# Molecular recognition of an integrating conjugative element protein by a minibinder

The target was an integrating conjugative element protein from Enterobacterales.

Target sequence: MKKIMIIGIGIFFTGITQGDATLIINVNAHAEAAMLPVSTPEMTPGIVSDRPLNLPGIGMLFLLGDDPTSVAWLTKNALQLKRHRAEGLAVNIKDIDDLQALRQLAPSVRISPASGSELSRRLQLFHYPVVLTDKALSQQLSHE

Starting minibinder sequence: SAMRRFLLSIASVISLRLLIRLINLFYALESDDEEMIEKVVKARDEAQEYYEETGDLEEAVQMFYDWLSSQPSTDLIEDIKEILRAKLAQ

A model of the two together, with the target as the first chain:
Amino acid sequence: MKKIMIIGIGIFFTGITQGDATLIINVNAHAEAAMLPVSTPEMTPGIVSDRPLNLPGIGMLFLLGDDPTSVAWLTKNALQLKRHRAEGLAVNIKDIDDLQALRQLAPSVRISPASGSELSRRLQLFHYPVVLTDKALSQQLSHE
Amino acid sequence: SAMRRFLLSIASVISLRLLIRLINLFYALESDDEEMIEKVVKARDEAQEYYEETGDLEEAVQMFYDWLSSQPSTDLIEDIKEILRAKLAQ
């Protein structure tokens, strides 16, 4: 029983070999739609001042919403985010249509809906768009 | 813990790469043991490399799980093991 269920889910992993995440199977899309809306009351669009971090192993993560500032930021930075294999969290997003519109701005970069409330609390982070790397929290990709 | 509940709630909709990056993030935020933080990152990187080479998600997650089980048990390690089991079950 457990192995059969795991093997069934594992089929989507073995059938998806492309480097971008656009081929996630319908199971993930259905579960994803069921998670919406995603809300992070602690965070709003705004200016984020650079500061150091010490978070080994996180790579490049970014948080954004579907507001005009996040949209402009994502469009501007899509290529650099792709280069760094960045992973994104859409932390305030109403529905699947808004999420898919955001994804179309950076189709080679994975963006997942998730509440940012735990990250906000732990990092004292109150605005997006923002980038987190092992060594820095920033709004600009100037250290690439 | 709040970290455990958060990560369990999104494990089914995020990639393995994102999940283990978030695990490392929360481990680094919750632990004072810099040596252990580096070891967790290394164990994670080995499992991710295996997955990228082979496509075998079950074995990659099992490798990381087994390594965590070989360490002294803490609440944080046990939370991570539960999250990894949930990722396998999706």

All structures and effects on binding described here were predicted by computation, and none was measured in a laboratory.

## 1. A11V/S12P

With A11V/S12P, the modelled interaction became stronger. Binder position 11, at the end of helix 1, made no lasting contact before or after, and proline in the adjoining loop gave up serine's faint touch on target N28. These contacts did not explain the gain, although proline may have stiffened the loop in a useful shape. This mutant became the parent sequence, the basis for further edits and comparisons.

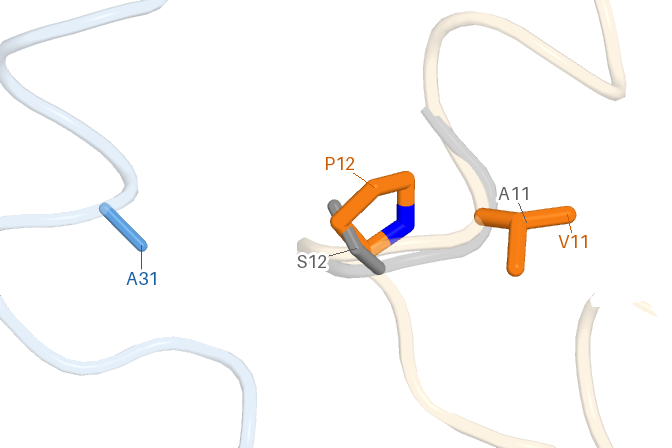
A11V/S12P near target A31, with old side chains in gray, new ones in orange and the target in blue. In every panel, a dashed line is a polar contact in that particular model; some don't hold up in repeat predictions, and the text doesn't count them.

## 2. R21H/I37Y

R21H/I37Y weakened the modelled interaction and was set aside. In binder helix 2, R21 had rested against target I58 and L61 and hydrogen-bonded to the backbone of R85. The shorter histidine held only target I58, bonding to its backbone. In helix 3, Y37 kept isoleucine's contact with target P56 and added a hydrogen bond to that backbone. The binder shifted, and its L29 left target L55. Losing arginine's reach was a plausible cause, but the bulkier tyrosine could also have contributed.

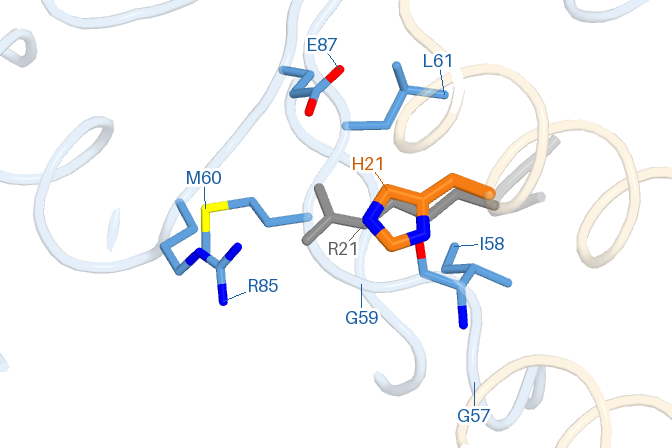
R21H beside target G57 to L61, R85 and E87.

## 3. L25F/E52V

The L25F/E52V mutant had a much weaker modelled interaction and was discarded. Binder L25, in helix 2, had occupied a hydrophobic patch formed by target L55, I58 and L119. Phenylalanine also reached target L123, but the binder moved, and its R44 lost both packing and a hydrogen bond at target G57. Since binder position 52 in helix 3 stayed off the interface, the likelier explanation was that the ring could not fit without displacing the binder.

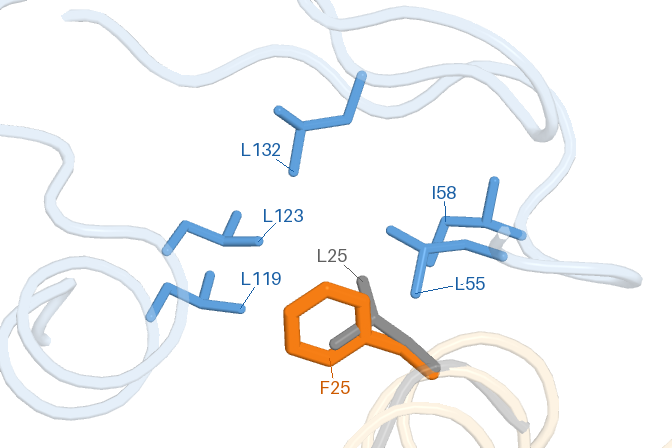
L25F among target L55, I58, L119 and L123, with the old binder laid onto the new pose.

## 4. A2V/E30A

A2V/E30A left the modelled interaction far weaker, so the parent sequence stood. Valine in binder helix 1 pressed against target E118, which alanine had only grazed. In helix 2, E30 had lain along target R122 and formed a salt bridge with it, whereas A30 scarcely reached it. Binder F6 gained a contact with target S115. Uncovering the arginine or crowding the start of helix 1 could each have been costly.

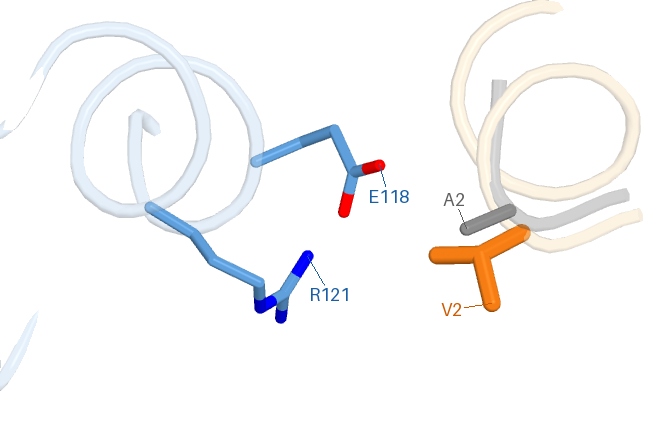
A2V near target E118 and R121.

## 5. L18A/K87Y

The modelled interaction grew stronger with L18A/K87Y, and both edits were carried forward. Alanine in binder helix 2 still met target E87, as leucine had, while binder position 87 in helix 5 had no steady contact in either form.

New contacts appeared further along helix 2: binder R21 hydrogen-bonded to the backbone of target M60, binder L22 met target L119, and binder N24 met target G57. Trimming a bulky hydrophobic group beside a charged residue may have let the helix settle closer, though L18A was not tested alone.

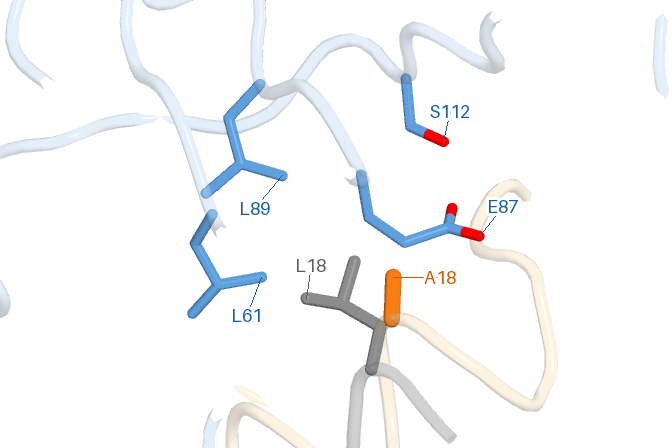
L18A facing target L61, E87, L89 and S112.

## 6. V13I/A18G

V13I/A18G sharply weakened the modelled interaction and was dropped. In the binder loop, V13 had nestled among target A31, E32, M35 and P113, with a backbone hydrogen bond to S112. Isoleucine kept these neighbors but lost the bond. Binder G18 hardly reached target E87, and binder L22 parted from target L119. The larger loop residue may have displaced the backbone, while glycine may have loosened helix 2.

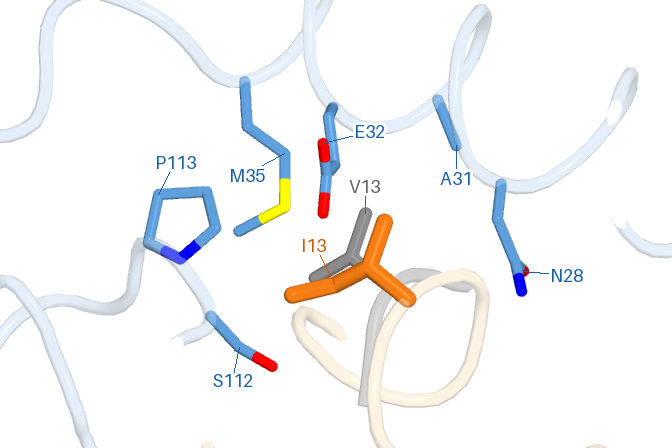
V13I among target A31, E32, M35, S112 and P113.

## 7. I14S/A18K

For I14S/A18K, the modelled interaction came out weaker, and neither edit was kept. Serine in the binder loop lost isoleucine's light contacts with target L89 and S112. Lysine did much more than alanine, forming a salt bridge with target E87, touching L89, and hydrogen-bonding to S112 and the G88 backbone. However, binder V13, L22 and F26 lost contact with target A31, L119 and R122, respectively. The local gains apparently did not cover the losses elsewhere.

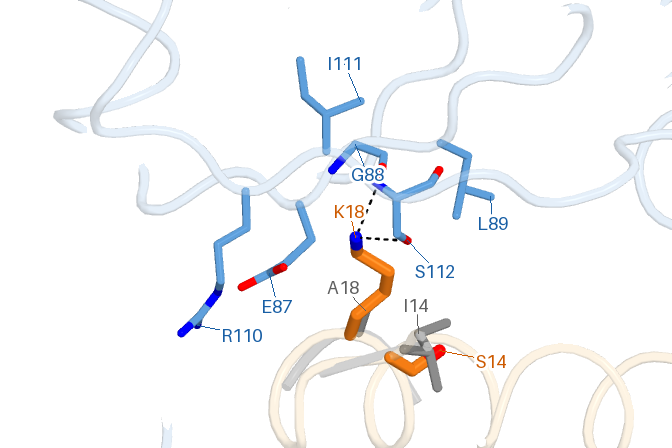
I14S/A18K beside target E87, G88, L89 and S112.

## 8. I20L

The single edit I20L strengthened the modelled interaction and entered the parent sequence. Neither residue at this helix 2 position made steady contact with the target, so the effect appeared indirect, perhaps arising from leucine's greater preference for helices or from repacking within the binder.

Binder M3 and F6 gained contacts with target E118 and L119, respectively, and binder N24 hydrogen-bonded to the target G57 backbone. In exchange, binder L25 released target I58, and binder F26 released target E118 and L119.

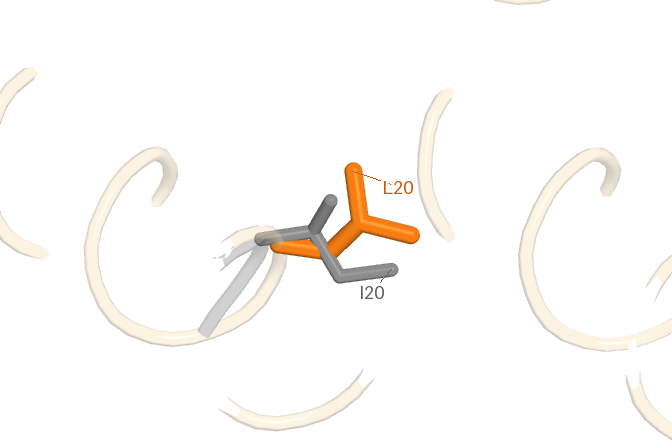
I20L, with no target residue close enough to be drawn.

## 9. A18K

On its own, A18K made the modelled interaction weaker, and alanine was retained. Lysine again formed a salt bridge with target E87 and hydrogen bonds to S112 and the G88 backbone. Binder M3, F6 and L22 lost contacts, while L25 and F26 recovered their earlier ones. Added polar bonds were thus no guarantee of improvement: confining a long, charged side chain and stripping away its water may have cost more than the bonds returned.

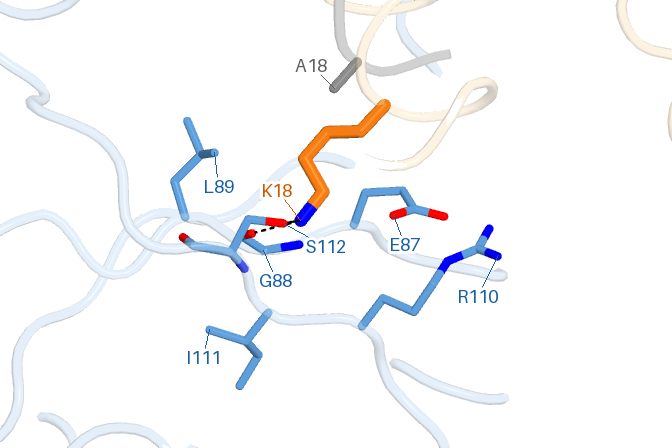
A18K next to target E87, G88 and S112.

## 10. A2F/L29K

A2F/L29K produced a much weaker modelled interaction and was not adopted. Binder F2 leaned on target E118, where alanine had made only glancing contact. In helix 2, K29 kept leucine's contacts with target L55 and R122 and added L123, but lost a backbone hydrogen bond with R122, and the binder shifted. A positive charge among leucines and beside an arginine was probably unfavorable. Yet, as in mutant 4, a larger hydrophobic residue at binder position 2 may have shared the blame.

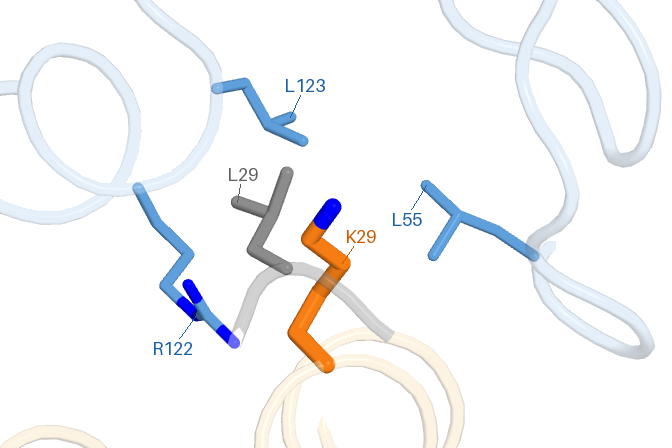
L29K against target L55, R122 and L123.

## 11. M3H/V13Q

After M3H/V13Q the modelled interaction was weaker, leaving the parent sequence in place. In binder helix 1, M3 had lain against target E118 and R122, with a backbone hydrogen bond to E118; histidine merely brushed the glutamate. Binder Q13 stayed on target M35 and P113 and bonded to the P113 backbone, but gave up A31, E32 and the bond with S112. Compact, nonpolar valine seemed the better match, although the two edits were not separated.

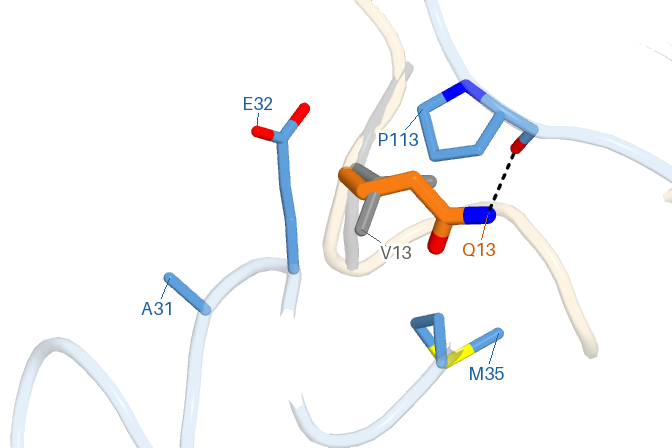
V13Q near target A31, E32, M35 and P113.

## 12. A2E/R17T

A2E/R17T left the modelled interaction about the same and was not carried forward. Binder E2 brought a negative charge close to target E118. In helix 2, R17 had formed a salt bridge with target E87 while lying against the like-charged R85; threonine simply touched E87. Removing an attraction and a repulsion together may have roughly balanced out.

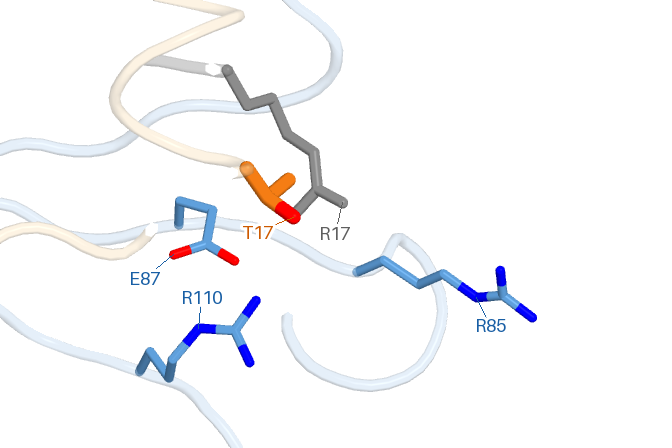
R17T beside target R85, E87 and R110.

## 13. L25E/R44K

With L25E/R44K, the modelled interaction became far weaker, and the mutant was rejected. The binder could no longer be placed reliably, so its new contacts were unknown. Previously, binder L25 had covered target L55 and L119, and binder R44 in helix 3 had hydrogen-bonded to the target G57 backbone. Putting a carboxylate into a hydrophobic patch seemed the greater disruption, though lysine might also have failed to replace arginine's bond.

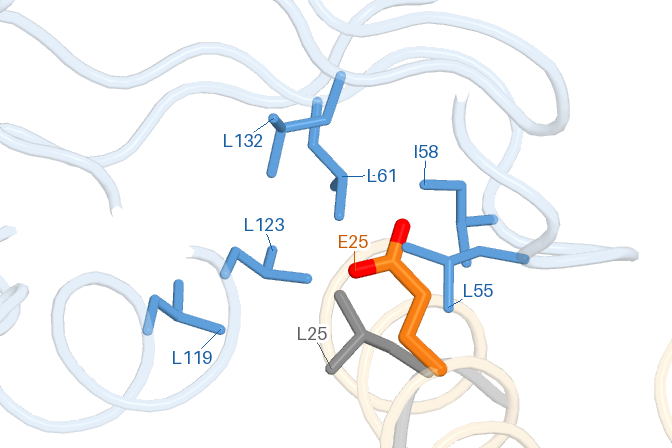
L25E near target L55, I58, L61, L119 and L123, with the mutant laid onto the earlier design's pose.

## 14. F6I

F6I alone greatly weakened the modelled interaction, so phenylalanine stayed. From binder helix 1, its ring had spanned target E118 and L119, whereas isoleucine reached only E118. Binder M3, R21 and L22 also lost contacts. Mutant 12 had lost the contact between binder F6 and target L119 without harm, so that loss was an incomplete explanation. The broad, flat ring may also have supported the arrangement of the binder's helices.

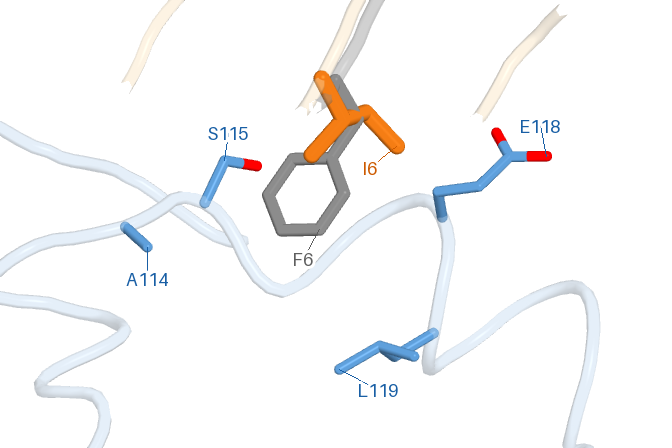
F6I facing target A114, S115, E118 and L119.

## 15. E30I

E30I made essentially no difference to the modelled interaction, and the parent sequence kept glutamate. Isoleucine replaced the salt bridge to target R122 with packing against that residue. The charge pair was therefore dispensable in the model, perhaps because arginine also offers a hydrocarbon stem to rest on. The large loss in mutant 4 more likely reflected alanine's short reach, the accompanying A2V, or both.

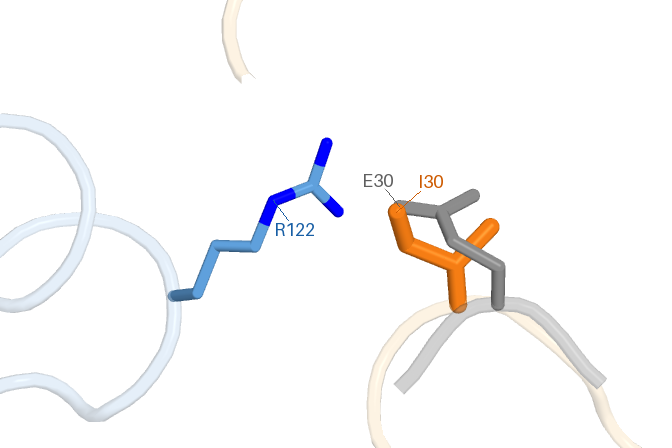
E30I alongside target R122.

## 16. M3K/E30R

The M3K/E30R mutant showed a far weaker modelled interaction and was abandoned. Binder K3 only skimmed target E118 and R122, both of which methionine had held, and binder R30 made no lasting contact in place of the salt bridge. Both edits put positive charge at positions that had faced target R122, making repulsion a reasonable inference, though neither could be singled out.

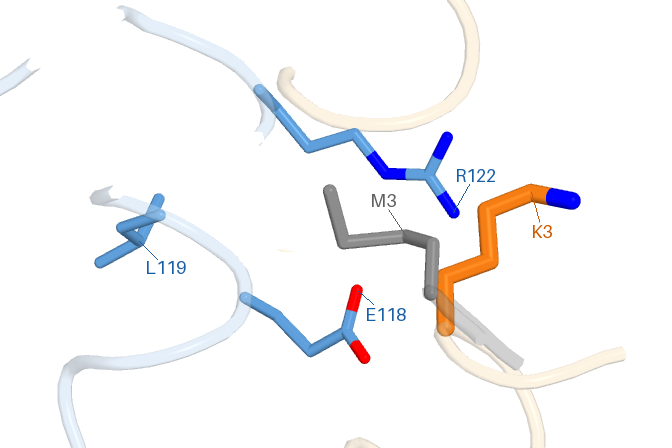
M3K near target E118, L119 and R122.

## 17. S15W

With S15W, the modelled interaction held roughly steady, and the edit was not kept. Serine in the binder loop had hydrogen-bonded to target E87 and touched R110; tryptophan retained only the R110 contact. Binder M3, F6 and N24 lost interactions as L25 and F26 regained theirs. Similar exchanges had accompanied both neutral and harmful edits, so they said little about the outcome.

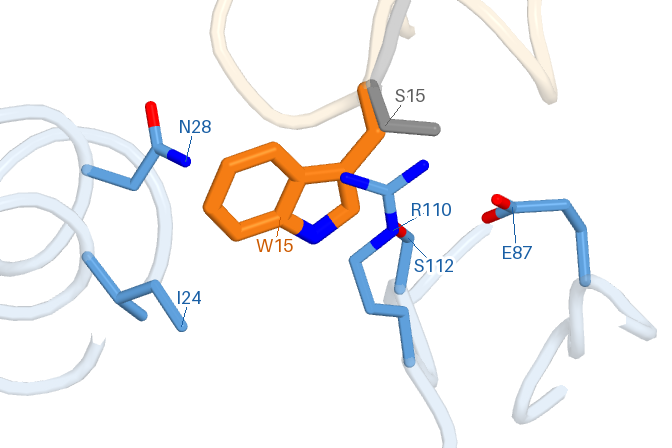
S15W among target I24, N28, E87, R110 and S112.

## The resulting design

The best design was mutant 8, which carried A11V/S12P/L18A/I20L/K87Y. Its modelled interaction was far stronger than that of the starting design, and its interface was predicted with confidence. Of the five edited residues, only A18 made steady contact with the target.

Final sequence: SAMRRFLLSIVPVISLRALLRLINLFYALESDDEEMIEKVVKARDEAQEYYEETGDLEEAVQMFYDWLSSQPSTDLIEDIKEILRAYLAQ

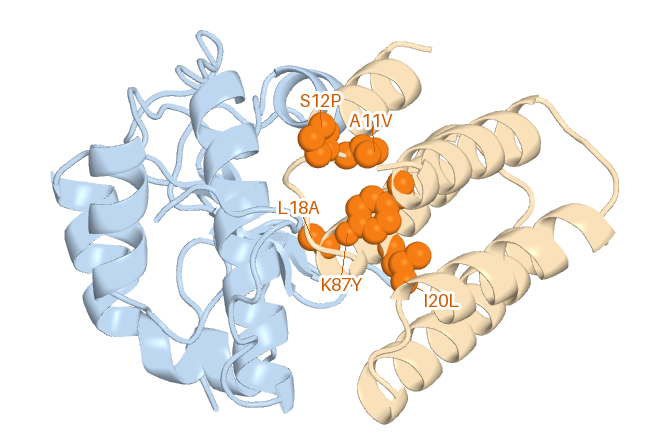
The final complex, with the target in pale blue, the binder in pale orange and side chains that differ from the start as orange spheres.

## What the predictions favored

The predictions favored nonpolar cover for target L55, L61 and L119, supplied by binder L22, L25 and L29 together with the aromatic F6, whose importance a single edit established. Binder M3 lay against target E118 and R122, and the compact V13 fitted between target A31, M35 and P113. Around this core, binder R21, N24 and R44 hydrogen-bonded to the target backbone, while I37 and V41 rested on target P56.

Alanine was the preferred residue among those tried at binder position 18, and leucine was preferred at the noncontacting position 20. Position 30 accepted glutamate or isoleucine against target R122, and positions 15 and 17 appeared tolerant.

The clearest changes to avoid were isoleucine at binder position 6 and lysine at 18. Paired edits also argued, less directly, against a ring or a negative charge at 25, positive charge at 3, 29 or 30, hydrophobic bulk at 2, larger residues at 13, glycine at 18 and a shorter side chain at 21. Predicted binding improved when the main contact residues were preserved and the edits fell around them.